# Nanobody mutations against a Cro/Cl family transcriptional regulator

The target is a Cro/Cl family transcriptional regulator from Gammaproteobacteria.

Target sequence: MNDIQRAIHIIGTNRLAKACRVKHPSVNKWGKAGRLPRTEWTGETRYAEVIEQLSEGRVTVKELLRLPHRPPR

Starting nanobody (VHH), numbered sequentially along the chain: QVQLVESGGGLVQAGGSLRLSCAASGAISSIVLMTWFRQAPGKEREFVAAVLWDYGQTTYLPSVKGRFTISRDNAKNTVYLQMSSLKPEDTAVYYCGGRVSSSRYGSEPYYYWGQGTQVTVSS

This is the structural model for those sequences.
Amino acid sequence: MNDIQRAIHIIGTNRLAKACRVKHPSVNKWGKAGRLPRTEWTGETRYAEVIEQLSEGRVTVKELLRLPHRPPR
Amino acid sequence: QVQLVESGGGLVQAGGSLRLSCAASGAISSIVLMTWFRQAPGKEREFVAAVLWDYGQTTYLPSVKGRFTISRDNAKNTVYLQMSSLKPEDTAVYYCGGRVSSSRYGSEPYYYWGQGTQVTVSS
């Protein structure tokens, strides 16, 4: 279970989607990909901070911004 | 708090190369992600590249991928942007950004910026 899936498990898809002001498919996509969208890297969005707060620190910003483990290239 | 200082900008002919540096100081252990942005006169600020501080994973603006390389030297707390095959449209002020981790939402800035360094590419 990746860190995004762990956050979704702790928080719930509906609650996470509402707090981030996104649709359920976006949250499910993040969980499947194991990463937040590129806007988190560009500074356009702050989903990681919202998710950390909702998880009560059980999943951190540092964990949420990591990219999935790279498979053999 | 974190301080970021850019350097390495200048004037270069099209097709040339430059290496930008961003030296970080202060509470650097909290840095998670370092970015480069650019802003040309009359345009919106544009993301260029980012690197995850601990893991070295990178992402790029599609138009610069293959021409620009972001890298880090953790021993010197410095991030670099190696720019090659420069084009006049790369002319901009380049800003270094740093995203920090925080357990207290809203208690301090989560994103820090340098003052910028000018890059001018002549045709």
């Amino acid at each position: 279970m990746n860190d995004i899936q762990r956050a979704i498990h702790i928080i719930g898809t509906n609650r996470l989607a509402k707090a981030c002001r996104v649709k359920h498919p976006s949250v499910n996509k993040w969980g499947k990909a194991g990463r937040l969208p590129r806007t988190e890297w560009t500074g356009e969005t702050r989903y990681a901070e919202v998710i950390e707060q909702l998880s009560e620190g059980r999943v951190t910003v540092k964990e949420l911004l990591r990219l999935p483990h790279r498979p053999p290239r | 708090q974190v301080q970021l200082v850019e350097s390495g900008g200048g004037l270069v002919q099209a097709g040339g190369s430059l290496r930008l540096s961003c030296a970080a100081s202060g509470a650097i252990s909290s840095i998670v992600l370092m970015t480069w942005f650019r802003q040309a006169p009359g345009k919106e600020r544009e993301f260029v590249a980012a690197v995850l501080w601990d893991y070295g994973q990178t992402t790029y603006l599609p138009s610069v991928k293959g021409r620009f390389t972001i890298s880090r030297d953790n021993a010197k707390n410095t991030v670099y942007l190696q720019m090659s095959s420069l084009k006049p449209e790369d002319t901009a002020v380049y800003y270094c950004g740093g995203r920090v981790s925080s357990s207290r939402y809203g208690s301090e800035p989560y994103y820090y910026w340098g003052q910028g360094t000018q890059v001018t590419v002549s045709s």

Every structure here, and every gain, loss or lack of change in binding, is computed rather than measured.

## 1. Ser103Asn

Predicted binding outlook for Ser103Asn: likely neutral. The mutation trades a small hydroxyl side chain in the binder's CDR3 for a somewhat larger amide, keeping the position polar. Neither this candidate nor the starting design can be placed reliably on the target, so there are no contacts to compare. The starting design remains the running best.

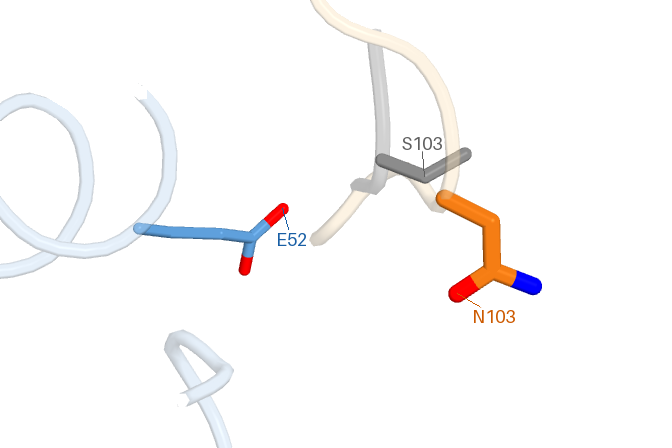
Ser103Asn near target Glu52, with the old side chain in gray, the new one in orange and the target in blue. Dashes in these pictures mark polar contacts in a single prediction; the text goes by what most predictions agree on, which may be fewer bonds.

## 2. Gln57Gly

If Gln57Gly is engineered into this binder, the target is predicted to find it a looser partner. Glycine removes the side chain from this CDR2 position and gives the backbone more freedom. Either effect could be costly, but the binding mode is uncertain before and after, so the cause stays open.

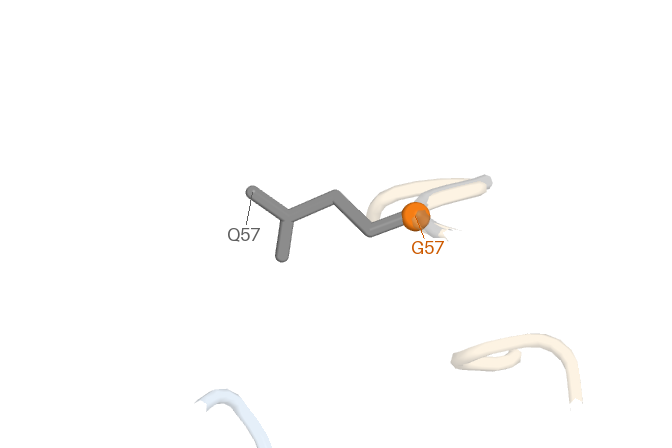
Gln57Gly, with the old binder laid onto the new pose and no target residue near enough to draw.

## 3. Asp54Tyr

The Asp54Tyr variant's computed affinity for the target is seemingly lower than that of the running best. A short, negatively charged side chain in CDR2 gives way to a large, neutral aromatic one. The charge may be useful here, although neither version has a dependable pose to show it.

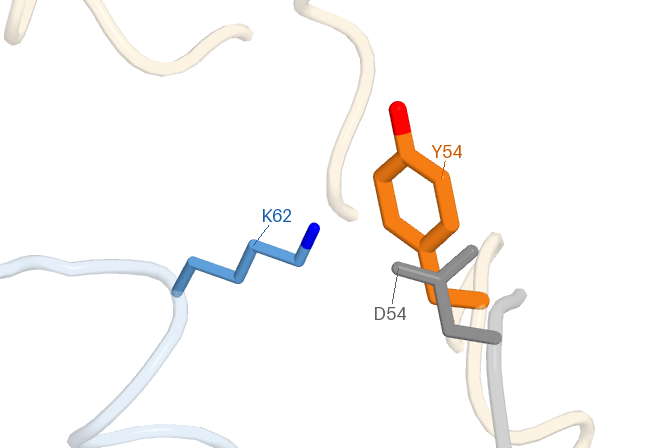
Asp54Tyr beside target Lys62.

## 4. Arg99Leu

Predicted binding outlook for Arg99Leu: likely negative. Leucine keeps some hydrocarbon bulk at this CDR3 position but gives up arginine's reach, positive charge and side-chain hydrogen bonding. The nanobody's placement is still unresolved, so the loss cannot be traced to a particular contact.

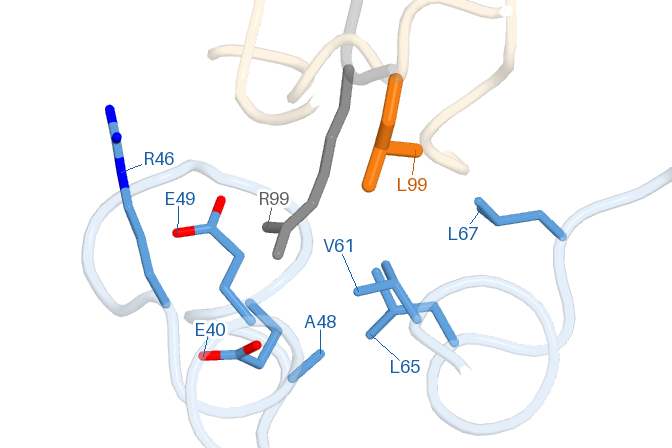
Arg99Leu among target residues including Glu40, Arg46, Glu49 and Leu65.

## 5. Arg99His

With Arg99His built into the binder, the target is expected to find it a looser partner. Histidine can form hydrogen bonds, but it is shorter than arginine and mostly uncharged at neutral pH. There is again no trustworthy pose. Taken with the leucine result, this suggests that the position benefits from arginine's length or charge, and the starting design stays the running best.

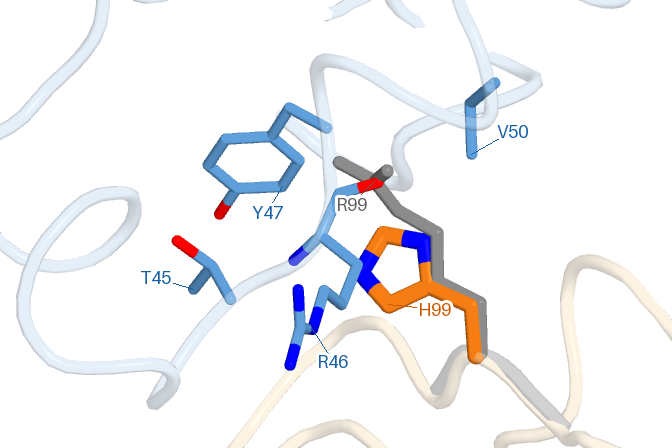
Arg99His with target Thr45, Arg46, Tyr47 and Val50, the old binder superimposed on the new pose.

## 6. Tyr110Trp

Seemingly, the Tyr110Trp variant's predicted affinity is higher than that of the running best. Where the starting design has no settled placement, this candidate takes up a defined pose, with Trp110 in CDR3 resting against target Gly43 and Arg46.

Glycine leaves its backbone accessible to a flat ring, and arginine offers a long side chain for a ring to lie along. Tryptophan's broader face plausibly helps settle the binder on this patch. Tyr110Trp is carried forward.

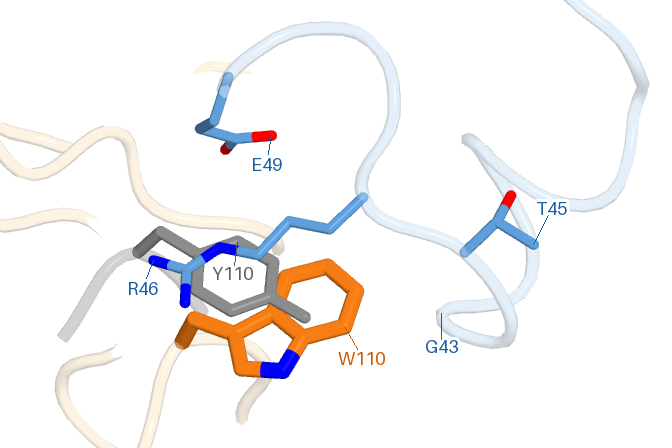
Tyr110Trp with target Gly43, Thr45, Arg46 and Glu49.

## 7. Thr35Trp

Modelled binding outlook for Thr35Trp: likely negative. In the binder's CDR1, Thr35 only grazes target Trp41, whereas the new tryptophan lies against target Trp41, Thr42 and Gly43. Binder Val32 also picks up contact with target Val61.

The losses fall in CDR3. The backbone of binder Ser107 loses its hydrogen bond to target Arg46, binder Trp110 leaves target Gly43, and binder Tyr111 no longer bonds to the backbone of target Trp41. The added ring appears to compete for a surface that CDR3 already uses. The running best keeps Thr35.

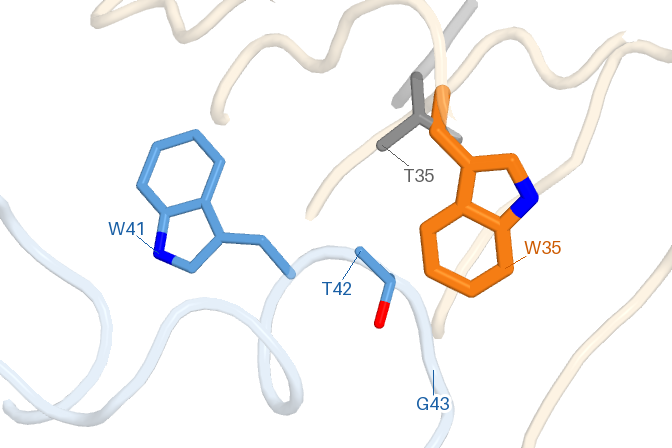
Thr35Trp alongside target Trp41, Thr42 and Gly43.

## 8. Trp110Val

If Trp110Val is introduced, the target is predicted to find the nanobody a looser partner. Tryptophan covers target Gly43 and Arg46, while valine makes no lasting contact with the target. Binder Tyr105 also parts from target Val50, and the hydrogen bonds from binder Ser107 to target Arg46 and from binder Tyr111 to target Trp41 disappear.

A new contact between binder Val32 and target Val61 does not compensate. Valine is probably too short to hold this part of CDR3 against the target, and Trp110 stays.

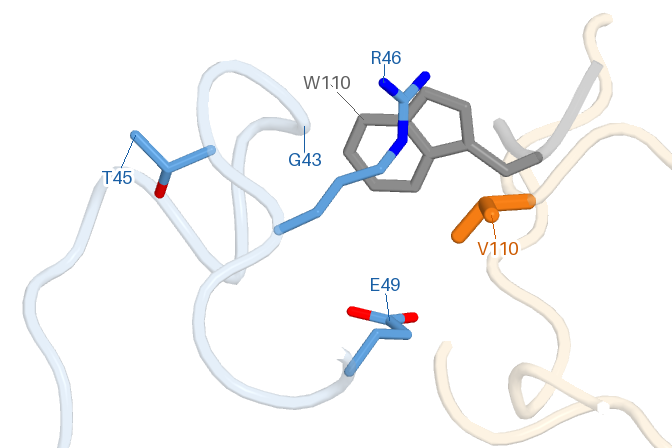
Trp110Val shown with target Gly43, Thr45, Arg46 and Glu49.

## 9. Gln57Glu

Compared with the running best, the Gln57Glu variant seems to have lower predicted affinity. Binder Gln57 both leans on target Leu67 and hydrogen-bonds to its backbone. Glutamate keeps a hydrogen bond there but loses the packing, and the bond from the binder's Ser107 backbone to target Arg46 goes as well.

The two side chains are nearly the same shape, so charge is the likely difference: a carboxylate is harder than a neutral amide to pull out of water beside a leucine. Gln57 is retained.

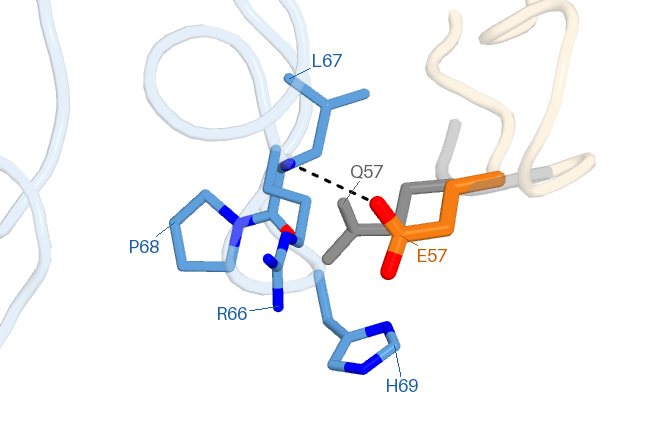
Gln57Glu next to target Arg66, Leu67, Pro68 and His69.

## 10. Tyr55Trp

Predicted binding outlook for Tyr55Trp: likely neutral. In the binder's CDR2, Tyr55 sits against target Lys62 and Arg66, and tryptophan keeps only the Arg66 contact. The larger ring may recover along the arginine what it gives up at the lysine. With no clear benefit, the running best keeps tyrosine.

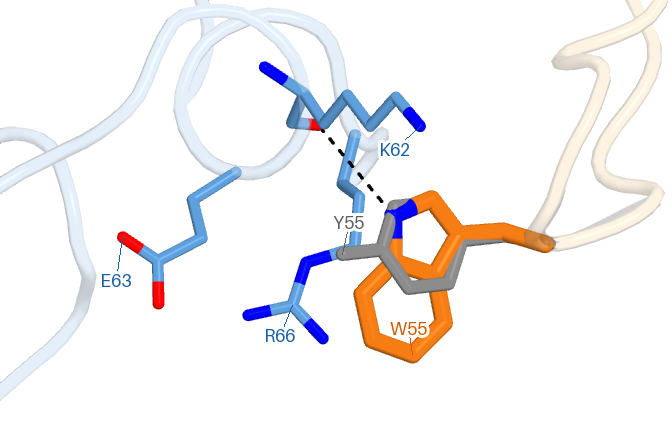
Tyr55Trp with target Lys62, Glu63 and Arg66.

## 11. Leu52Phe

If Leu52Phe is engineered into this binder, the target is expected to find it an essentially unchanged partner. The CDR2 leucine touches target Leu65 and Arg66. Phenylalanine keeps Leu65 and exchanges Arg66 for target Trp41 and Leu67. Elsewhere, binder Leu33 reaches target Leu65 and binder Phe47 reaches target Trp41.

This largely hydrophobic patch seems to accept either side chain, and extra contacts do not necessarily raise predicted affinity. Leu52 remains in the running best.

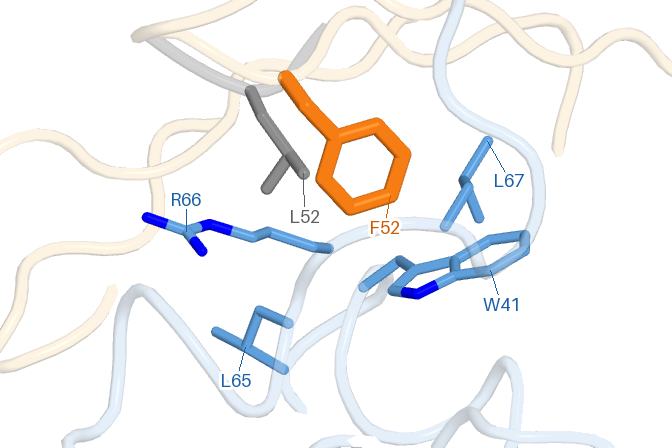
Leu52Phe among target Trp41, Leu65, Arg66 and Leu67.

## 12. Ala50Phe

Seemingly, the Ala50Phe variant's computed affinity is far lower than that of the running best. Binder Ala50, in CDR2, just brushes target Trp41. With phenylalanine in its place, the nanobody no longer has a reliable pose at all.

A light contact need not mean that there is room to fill. The likeliest reading is that a phenyl ring cannot fit between the binder and target Trp41, though there is no dependable structure to confirm a clash. Ala50 stays.

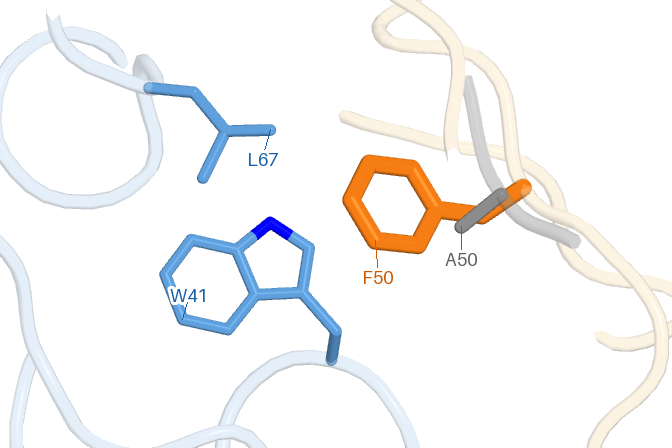
Ala50Phe with target Trp41 and Leu67.

## 13. Thr59Met

Modelled binding outlook for Thr59Met: likely positive. Threonine at this CDR2 position makes only glancing contact with target Arg38 and Leu67, while methionine settles against target Arg38 and Trp41. Its longer, flexible side chain probably bridges a gap that threonine cannot, and its sulfur suits an aromatic neighbour.

The hydrogen bond from the binder's Ser107 backbone to target Arg46 is lost here too, so its loss alone is unlikely to explain the earlier setbacks. Thr59Met joins Tyr110Trp in the running best.

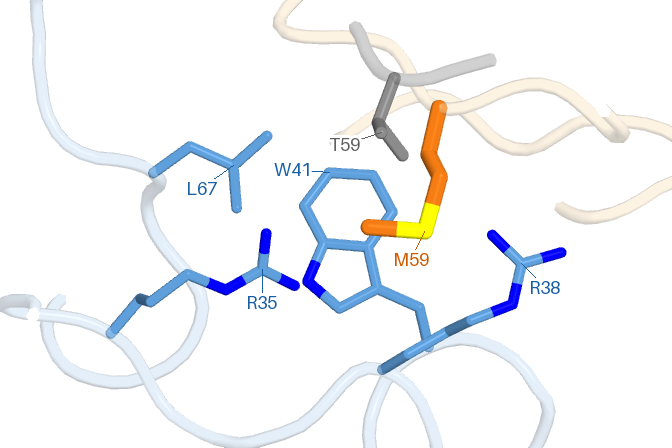
Thr59Met beside target Arg35, Arg38, Trp41 and Leu67.

## 14. Trp110Tyr

If Trp110Tyr restores the original CDR3 residue, the target is predicted to find the binder much the same partner. Tryptophan contacts target Gly43 and Arg46, whereas tyrosine contacts target Arg46 and Glu49.

The advantage of tryptophan in candidate 6 therefore seems to depend on context. With binder Met59 present, the interface may be stable enough for either aromatic ring to serve. The running best keeps Trp110.

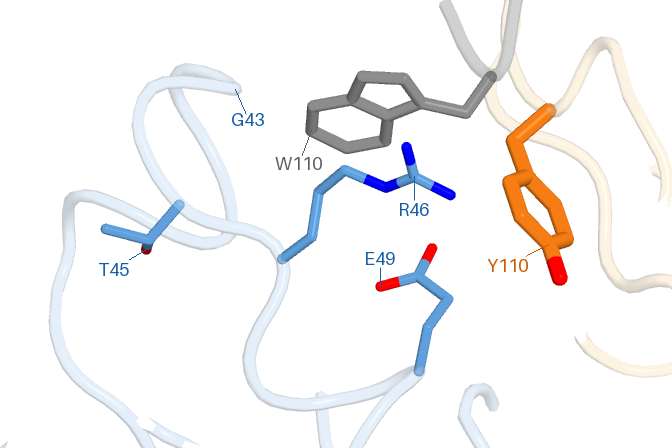
Trp110Tyr near target Gly43, Thr45, Arg46 and Glu49.

## 15. Met59Trp

The Met59Trp variant's modelled affinity appears far lower than that of the running best. Tryptophan abandons methionine's contacts with target Arg38 and Trp41. It lies instead against target Arg66 and Leu67 and hydrogen-bonds to the target backbone at Leu67 and Pro68. Binder Ala50 and Leu52 both lose their hold on target Trp41.

The rigid ring probably cannot fit where methionine does and shifts CDR2 away from target Trp41, a loss the new hydrogen bonds do not repay. Met59 is kept.

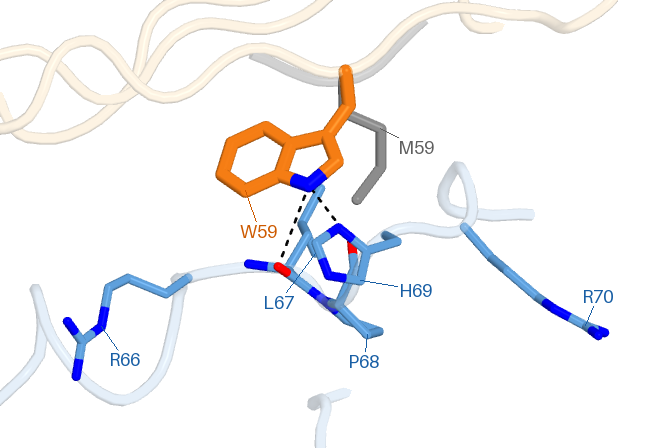
Met59Trp with target Arg66, Leu67, Pro68, His69 and Arg70, the old binder overlaid on the new pose.

## 16. Tyr111Trp

Predicted binding outlook for Tyr111Trp: likely positive. In the binder's CDR3, Tyr111 touches target Gly43 and hydrogen-bonds to the backbone of target Trp41. Tryptophan gives up that bond and spreads across target Thr42 and Gly43, while binder Tyr105 gains contact with target Glu49.

Broader packing, perhaps helped by a small adjustment of the loop, seems to outweigh the lost hydrogen bond. Tyr111Trp is carried forward.

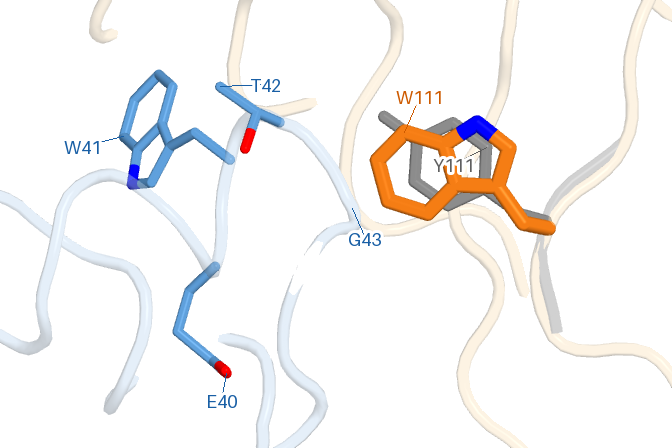
Tyr111Trp alongside target Glu40, Trp41, Thr42 and Gly43.

## The final design and what the target wants

The overall best is candidate 16, which carries Thr59Met, Tyr110Trp and Tyr111Trp. Its predicted binding is far better than that of the starting design, and its interface is modelled with confidence.

Final sequence: QVQLVESGGGLVQAGGSLRLSCAASGAISSIVLMTWFRQAPGKEREFVAAVLWDYGQTMYLPSVKGRFTISRDNAKNTVYLQMSSLKPEDTAVYYCGGRVSSSRYGSEPWWYWGQGTQVTVSS

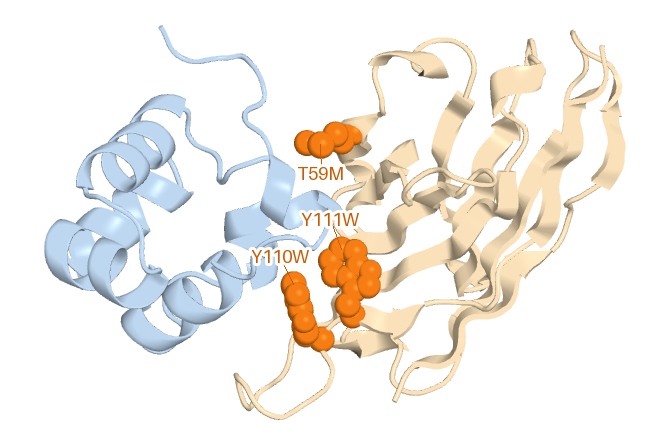
The whole final complex, with the target in pale blue, the binder in pale orange and the side chains that differ from the start as orange spheres.

The predictions favor a close hydrophobic fit around target Trp41, supplied by binder Leu33, Ala50, Leu52 and Met59. Of the residues tried, small alanine suits position 50, flexible methionine suits 59, and either leucine or phenylalanine serves at 52. Nearby, framework Phe37 and Phe47 meet target Thr42.

In CDR3, they favor aromatic rings over target Thr42, Gly43 and Arg46: tryptophan at binder position 111, and tryptophan or, with Met59 present, tyrosine at 110. Binder Tyr105 extends this coverage to target Glu49 and Val50.

They also favor keeping the binder's complementary charges. In the final model, binder Arg99 forms salt bridges with target Glu40 and Glu49, and binder Asp54 pairs with target Lys62, which may explain why the early replacements at these positions fare worse. Neutral glutamine at binder position 57 suits target Leu67 and its backbone, and either tyrosine or tryptophan at 55 can lie along target Arg66.

The changes to avoid, by these predictions, are bulky rings at binder positions 50 and 59 above all, then tryptophan at 35, a short side chain such as valine at 110, glycine or glutamate at 57, and loss of the charges at 54 and 99. Added bulk is favored only where it extends the packing while leaving the rest of the interface largely in place.